The target is Replication factor A protein 3 from the grass family, Poaceae, possibly a single domain of it.

Target sequence: MDTSAPSPFVNGETLKTFLGRRVRTVVQVQHNEGGVLLGLSTDGHQLTIRGASGAPEPPHYIEVIGIADSSLSIRAESCTDFGENFDQ

Starting nanobody, numbered sequentially rather than by an antibody scheme: EVQLVESGGGLVQAGGSLRLFCAASGFTVDDYSMSWLRQAPGKRREWVALIVSEEFIRYADSVKDRFTISRDNAKNTVSLQMNSLKPEDTAIYFCARPGGGGMWTYYEDDFYWGQGTQVTVSS

In silico complex, binder last:
């Protein structure tokens, strides 16, 4: 993993400007099936997160670090599940 | 190596203010979600504040509108401004960063923690 470059925080609107780059984002899990996750970004766009098998059930919030592989999808490299603390 | 060192705790009267600091080394605070948690005597450690980016900051309901989390990338620190303190805010306060080890990092089980700083609020 290239740790010498920053991983910009993105939302659904800005993801497309970082195609092919490692990005950070937060989504609220909406659907999780077979390692493909649909999540709601901070600006309300639905994003597809690929390669994140073992994702928590809705409505957990997670941070995703991964490669932007389309205007609305990310190939996950690392995820953080914030658990129930986030809903407080 | 990853290290987090909390400071700024102390004794304060109810209604007062304190600012806590978390000095980070071994990583850049801007690249990670950073959290403050606290643990009162006899209680479970509880989440207080989270900063993922300037666009995503969240607080526990019990401290909302009284506490502010922020970070200073030049000093590589995270801060917690605590206003209108109550005796119920008495606790050891910890700074935390997600750990690693696999695709998934889970809260409490996989985070790096500091040693904590004591905050005591007298009535």
């Amino acid at each position: 993993m290239d740790t010498s470059a920053p991983s910009p925080f993105v939302n659904g609107e800005t993801l497309k400007t970082f195609l092919g780059r490692r990005v950070r984002t937060v989504v609220q899990v909406q659907h999780n099936e077979g390692g493909v996750l649909l999540g709601l970004s901070t600006d309300g766009h639905q994003l597809t997160i690929r390669g994140a098998s073992g994702a928590p059930e809705p409505p957990h919030y997670i941070e995703v670090i991964g490669i932007a592989d389309s205007s609305l999808s990310i190939r996950a490299e690392s995820c953080t599940d914030f658990g129930e603390n986030f809903d407080q | 190596e990853v290290q987090l060192v909390e400071s700024g705790g102390g004794l304060v009267q109810a209604g007062g203010s304190l600012r806590l600091f978390c000095a980070a080394s071994g990583f850049t605070v801007d690249d990670y979600s950073m959290s403050w948690l606290r643990q009162a005597p006899g209680k479970r450690r509880e989440w207080v504040a989270l900063i993922v980016s300037e666009e995503f900051i969240r607080y526990a309901d019990s401290v909302k509108d009284r506490f502010t989390i922020s970070r200073d990338n030049a000093k590589n620190t995270v801060s917690l401004q605590m206003n209108s303190l109550k005796p119920e805010d008495t606790a050891i306060y910890f700074c935390a960063r997600p750990g690693g080890g696999g695709m998934w990092t889970y809260y409490e089980d996989d985070f790096y923690w500091g040693q904590g700083t004591q905050v005591t609020v007298s009535s």

Every structure here, and every gain or loss in binding, is computed rather than measured.

Problem: How does the nanobody with E55Q and Y107V compare with the starting sequence in predicted affinity?

Solution: It matches it closely, so the start remains the parent sequence. In CDR2, Q55 only grazes target F9, against which the glutamate rests. In CDR3, valine keeps the tyrosine's faint contacts with target D81 and F82, but not N85. Neither position seems to contribute much in this design.

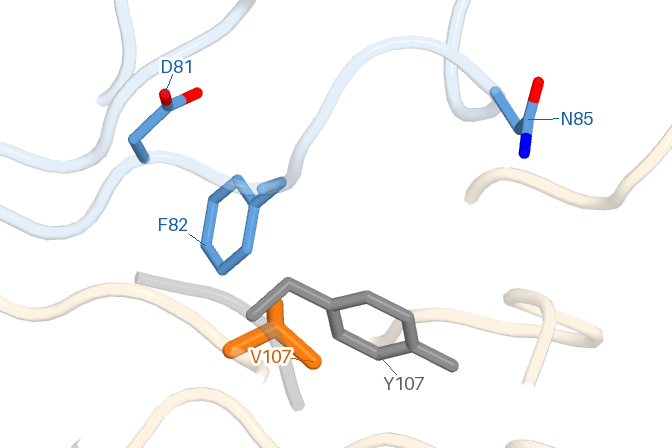
Y107V near target D81, F82 and N85, with the old side chain gray, the new one orange and target residues blue. These views use one predicted model apiece and draw its polar contacts as dashes; the description keeps to bonds found in a majority of the models.

Problem: Could Y32F and T105S boost affinity for the target?

Solution: Yes, predicted binding improves, and both mutations enter the parent sequence. CDR1 residue 32 still only brushes target R24. In CDR3, serine keeps threonine's backbone hydrogen bonds to target C79 and D81 and its contact with T80, so the methyl group looks dispensable. Binder E55 gains a hydrogen bond to target N11, while binder F56 loses contact with target F86. Neither mutation can be credited alone.

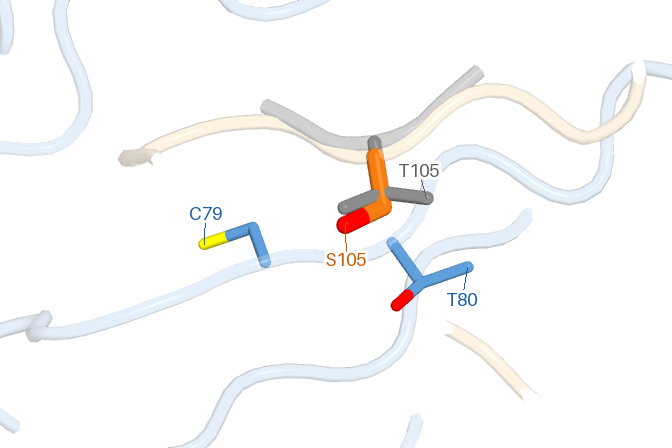
T105S beside target C79 and T80.

Problem: Is the design with L50I and M103I predicted to improve on the parent sequence?

Solution: No, it is a large step backward. In CDR2, I50 still meets target F82 and F86. In CDR3, I103 keeps the backbone hydrogen bond to target C79 but loses methionine's contacts with A76 and E77. A shorter, branched side chain may lack the necessary reach.

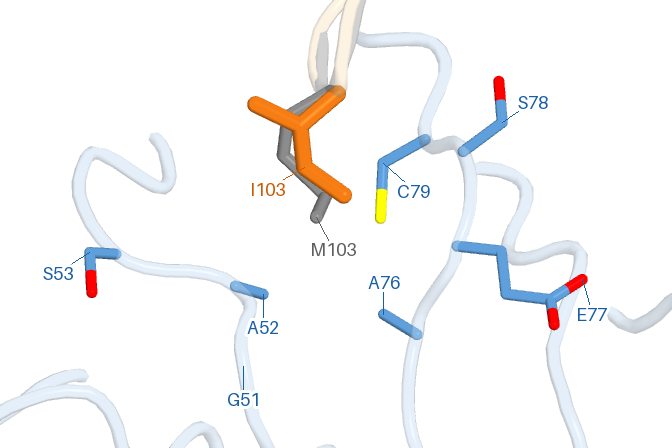
M103I with target residues including A76, E77, S78 and C79.

Problem: How do Y59T and G102S change binding?

Solution: They are predicted to boost it, and both are carried forward. CDR2 residue 59 has no lasting target contact in either form. In CDR3, S102 turns a glancing contact with target S78 into a backbone hydrogen bond, and binder Y107 settles against target F82. A better-seated loop may explain the gain, though the two mutations are not separated.

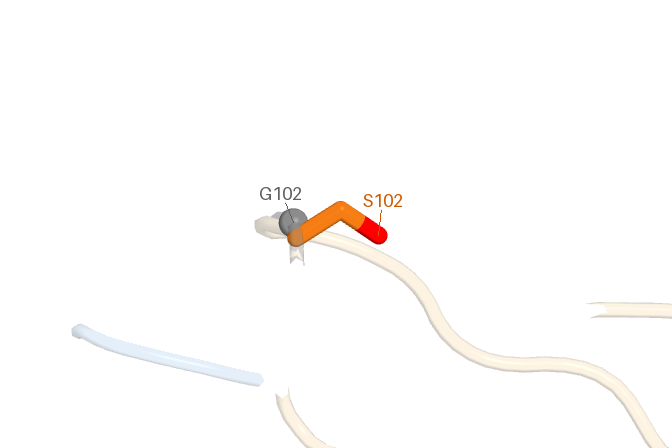
G102S, with no target residue near enough to draw.

Problem: How does the design with F32E and Y107R compare with the parent sequence?

Solution: Its predicted affinity falls short. Binder F32 now lies against target T3, whereas glutamate merely skims target R24. Arginine at 107 trades tyrosine's packing against target F82 for a hydrogen bond to that residue's backbone. Charged groups are costly to pull out of water, and these contacts may not repay the loss of two rings.

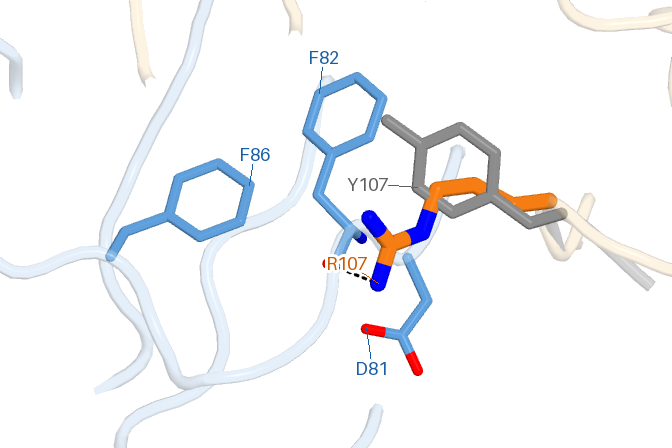
Y107R near target D81, F82 and F86.

Problem: Could G99R and Y106F strengthen binding?

Solution: No, they are expected to reduce it. In CDR3, residue 99 finds no stable partner before or after, and F106 rests against target D81 as tyrosine does. Binder M103 gains contact with target A52, but binder Y107 loses its packing against target F82. Replacing a flexible glycine may shift the loop, though the contacts leave the cause unclear.

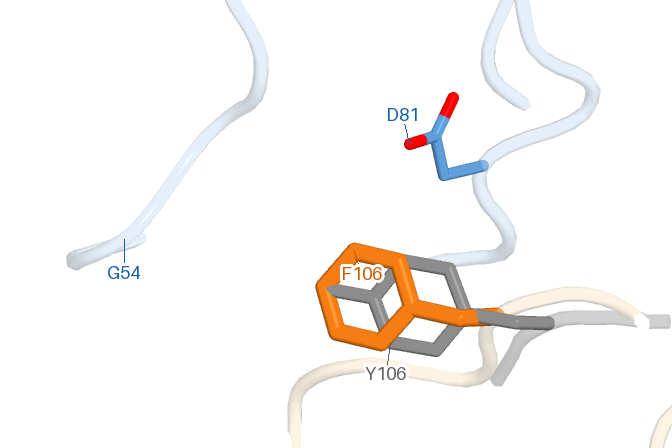
Y106F near target G54 and D81.

Problem: Are G100P and Y107R predicted to improve on the parent sequence?

Solution: No, they are a major setback. R107 hydrogen-bonds to the backbone of target D81 and F82, and leans on F86 instead of F82. Proline loses glycine's light contacts with target M1 and S78, and binder S102 loses its bond to target S78. Proline's restricted backbone may distort CDR3, but Y107R could share the blame.

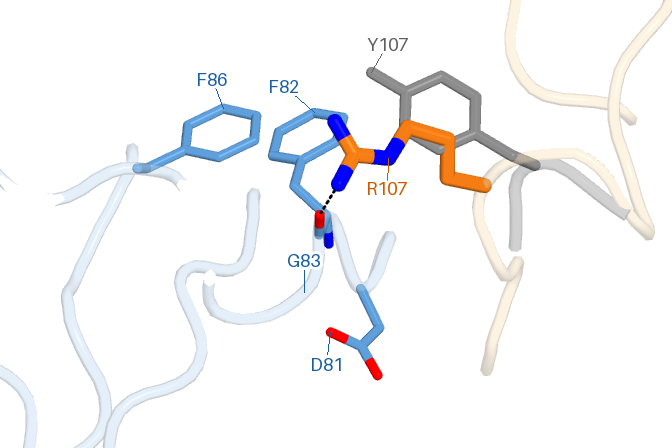
Y107R among target D81, F82, G83 and F86.

Problem: Briefly, what do L50Y, S53M and Y107W do to binding?

Solution: They sharply erode predicted binding. Y50 still meets target F82 and F86, and W107 still meets F82, but CDR2 residue 53 moves from target F9 to R24. Hydrogen bonds from binder V52 to target R24 and binder E55 to target N11 disappear, as does binder D31's contact with target P6. Extra bulk may displace CDR2, outweighing new CDR3 contacts with target S78 and G54.

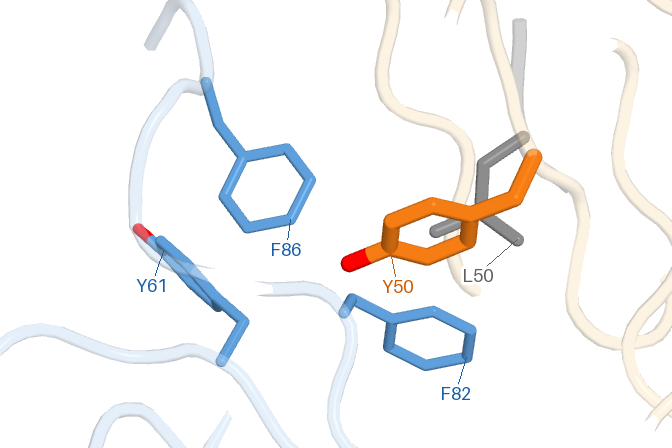
L50Y beside target Y61, F82 and F86.

Problem: How does the design with L50F and M103Y measure up to the parent sequence?

Solution: It falls far short in predicted affinity. In the parent sequence, L50 contacts target F82 and F86, while M103 lies along target A76 and E77 and bonds to the backbone of C79. The new design cannot be placed reliably, so its contacts are unknown. Rigid rings may fit poorly where these aliphatic chains sit.

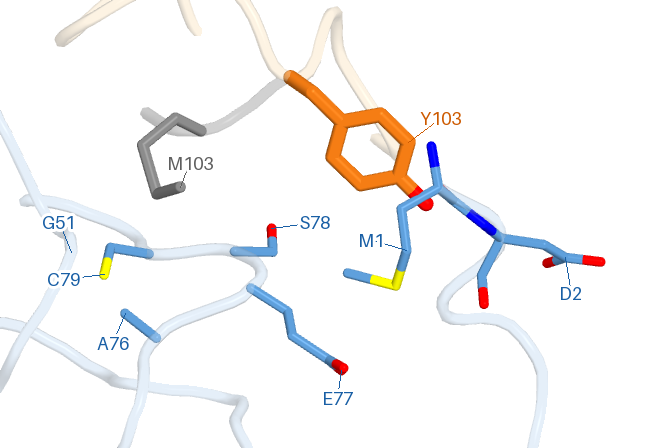
M103Y overlaid on the parent's pose, near target residues including A76, E77, S78 and C79.

Problem: Could S53H and P98Y raise affinity?

Solution: No, predicted binding drops steeply. H53 retains contact with target F9, and Y98 in CDR3 reaches target F82 as well as T80. However, binder Y107 and F111 lose their packing against those respective residues, and binder V52 loses its bond to target R24. The new tyrosine may crowd its neighbours, while histidine may disturb CDR2.

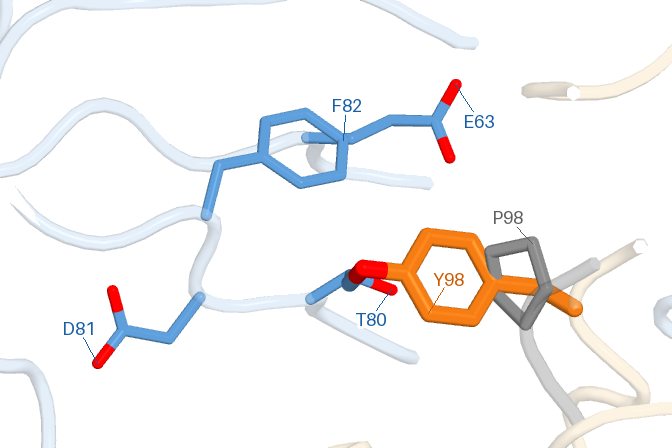
P98Y near target E63, T80, D81 and F82.

Problem: Is the design with D30Q and S53L predicted to be an improvement?

Solution: No, it is much worse. In CDR1, Q30 loses aspartate's backbone hydrogen bond to target R24. L53 still touches target F9, but binder V52 loses its bond to target R24, and binder E55 its bonds to target N11 and T42. Methionine, histidine and leucine at binder position 53 all accompany that V52 loss, suggesting limited room.

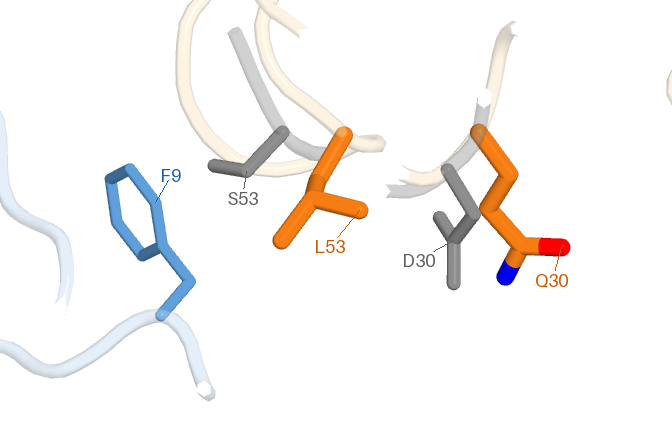
S53L and D30Q, with target F9.

Problem: How do F56K and G100D alter binding?

Solution: They are predicted to weaken it severely. F56 in CDR2 nestles among target V26, T42, Y61 and F86, while G100 only brushes target M1 and S78. No dependable placement emerges for the new design. A charged lysine probably suits that largely nonpolar patch poorly, although aspartate may also disturb CDR3.

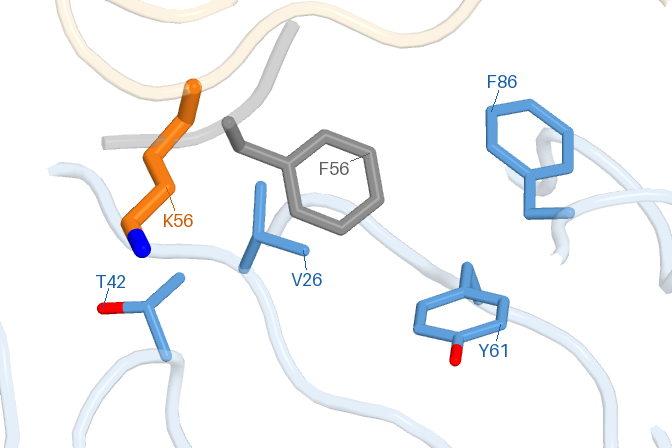
F56K overlaid on the parent's pose, with target V26, T42, Y61 and F86.

Problem: How does the design with S33Y, S102G and F111Q compare with the parent sequence?

Solution: It outperforms it in predicted affinity and becomes the new parent sequence. In CDR1, Y33 gives up serine's hydrogen bond to target E63 and covers T80 as well as F82. Restoring G102 removes the bond to target S78. Q111 leaves target T80, as do binder P98 and S105.

Elsewhere, binder D31 gains a hydrogen bond to the backbone of target S7, while binder E55 and F56 gain packing against target T42 and F82, respectively. The tyrosine plausibly takes over the space around target T80, but no mutation is tested alone.

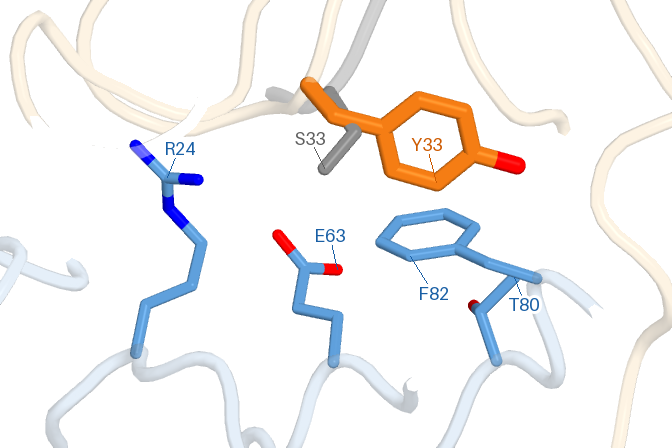
S33Y among target R24, E63, T80 and F82.

Problem: Could L50I and F56N boost affinity?

Solution: No, they are expected to reduce it greatly. In the parent sequence, both residues contact target F82 and F86, and F56 also reaches target V26, T42 and Y61. The new complex is too uncertain to interpret, but a small, polar asparagine is unlikely to replace a ring in this hydrophobic cluster.

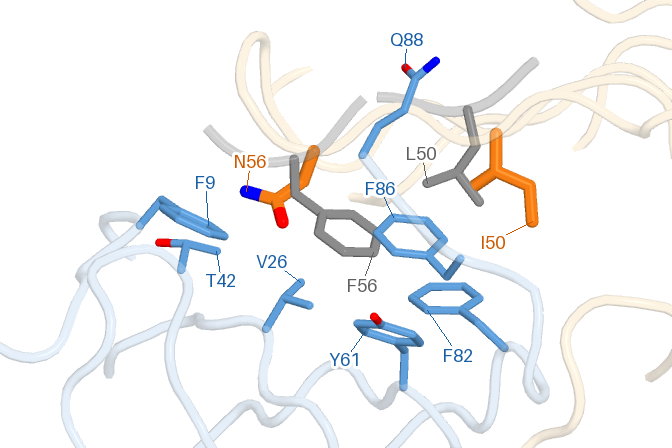
F56N and L50I with target F9, V26, T42, Y61, F82, F86 and Q88.

Problem: Are F56L and Y107M predicted to improve on the parent sequence?

Solution: No, they are a long step backward. L56 keeps target V26, T42 and F86 and adds F9, but loses Y61 and F82. M107 retains target F82 but lacks the F86 contact and backbone bond to D81 that tyrosine now makes. Binder R58 gains hydrogen bonds to the target backbone, while binder W47 and E55 lose contacts. Hydrophobicity alone seems insufficient, and ring shape may matter.

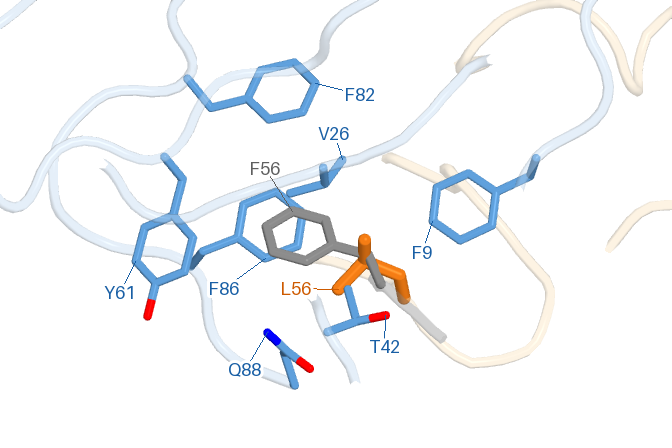
F56L with target residues including V26, T42, Y61, F82 and F86.

Problem: In short, how do Y33T and E55D affect binding?

Solution: They erode predicted binding heavily. T33 recovers the hydrogen bond to target E63 but loses the packing against T80 and F82. D55 still touches target T42, but loses glutamate's contact with F9 and hydrogen bonds to N11 and T42. The charge is unchanged, so the side chain may simply be one carbon too short.

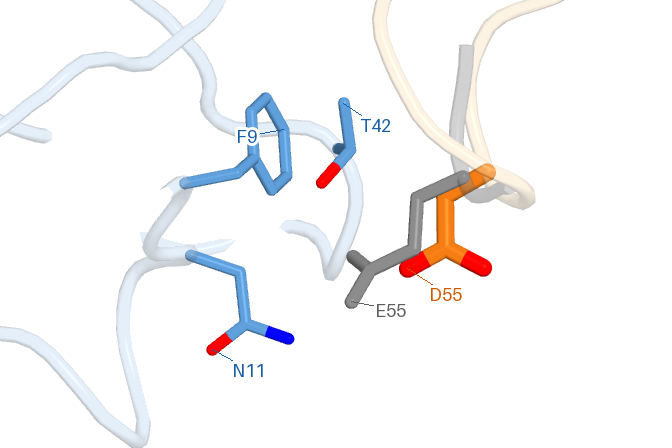
E55D beside target F9, N11 and T42.

Problem: Where does the design with S53V and E55N stand against the parent sequence?

Solution: Its predicted affinity falls far below it. V53 stays against target F9, but N55 abandons target F9, N11 and T42 and only grazes Q88. Binder W47, R58 and Y107 each lose an interaction with target F86. Although E55Q is tolerated alongside Y107V at the start, glutamate has since gained hydrogen bonds that shorter side chains apparently cannot make.

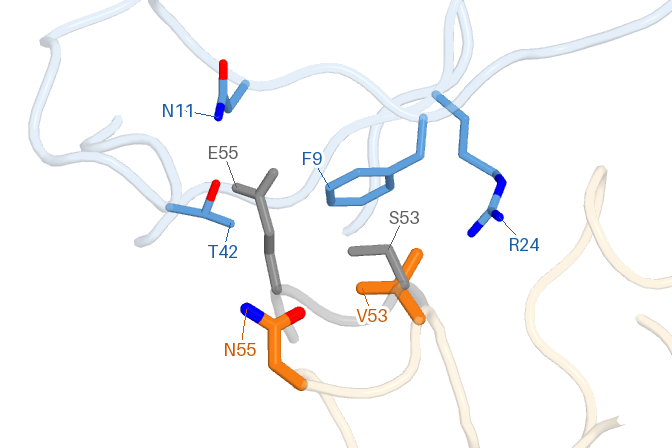
E55N and S53V near target F9, N11, R24 and T42.

Problem: Could Y33T and W104F tighten binding?

Solution: No, modelled binding is far weaker. T33 bonds to target E63 and retains F82 but loses T80. In CDR3, F104 keeps target G54, A55, P56 and C79 but loses I62, T80 and D81. Lacking tryptophan's ring NH, it also forfeits a hydrogen bond to the backbone of target S53. Both smaller side chains probably leave useful surface uncovered.

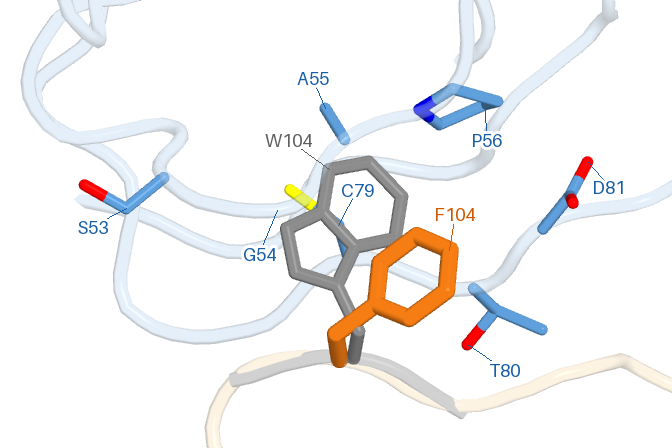
W104F with target S53, G54, A55, P56, C79, T80 and D81.

The best design overall carries Y32F, S33Y, Y59T, T105S and F111Q. It is predicted to bind far better than the start, with a confidently modelled interface.

Final sequence: EVQLVESGGGLVQAGGSLRLFCAASGFTVDDFYMSWLRQAPGKRREWVALIVSEEFIRTADSVKDRFTISRDNAKNTVSLQMNSLKPEDTAIYFCARPGGGGMWSYYEDDQYWGQGTQVTVSS

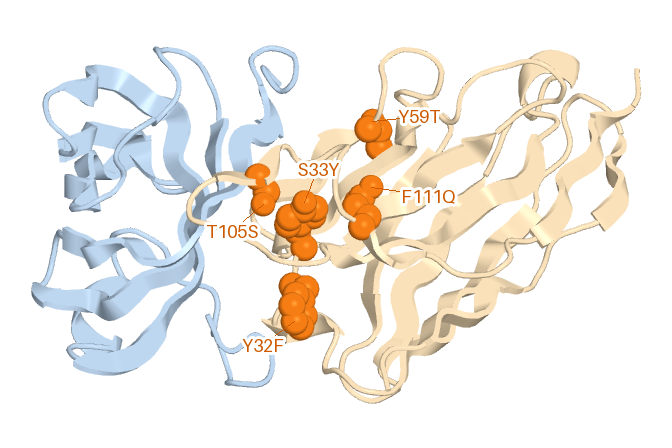
The final complex, with the target pale blue, the binder pale orange and side chains that differ from the start as orange spheres.

What, then, does this target want? The predictions favor hydrophobic cover for target F82 and F86, supplied by aromatic binder residues Y33, W47, F56 and Y107 and a leucine at 50. In CDR2, they also favor a small serine at 53, with V52 bonded to target R24, and a long polar side chain at 55, where glutamate reaches target N11 and T42.

In CDR3, they favor backbone pairing of residues 103, 105 and 107 with target C79 and D81, supported by a flexible methionine at 103 and a broad tryptophan at 104.

Because the mutations come in groups, individual warnings are tentative. Still, the predictions argue against replacing binder F56, enlarging 50 or 53, using isoleucine at 50 or 103, shortening 55, or replacing the glycines at 99 and 100. They also disfavor giving up aromatic packing just to gain a hydrogen bond.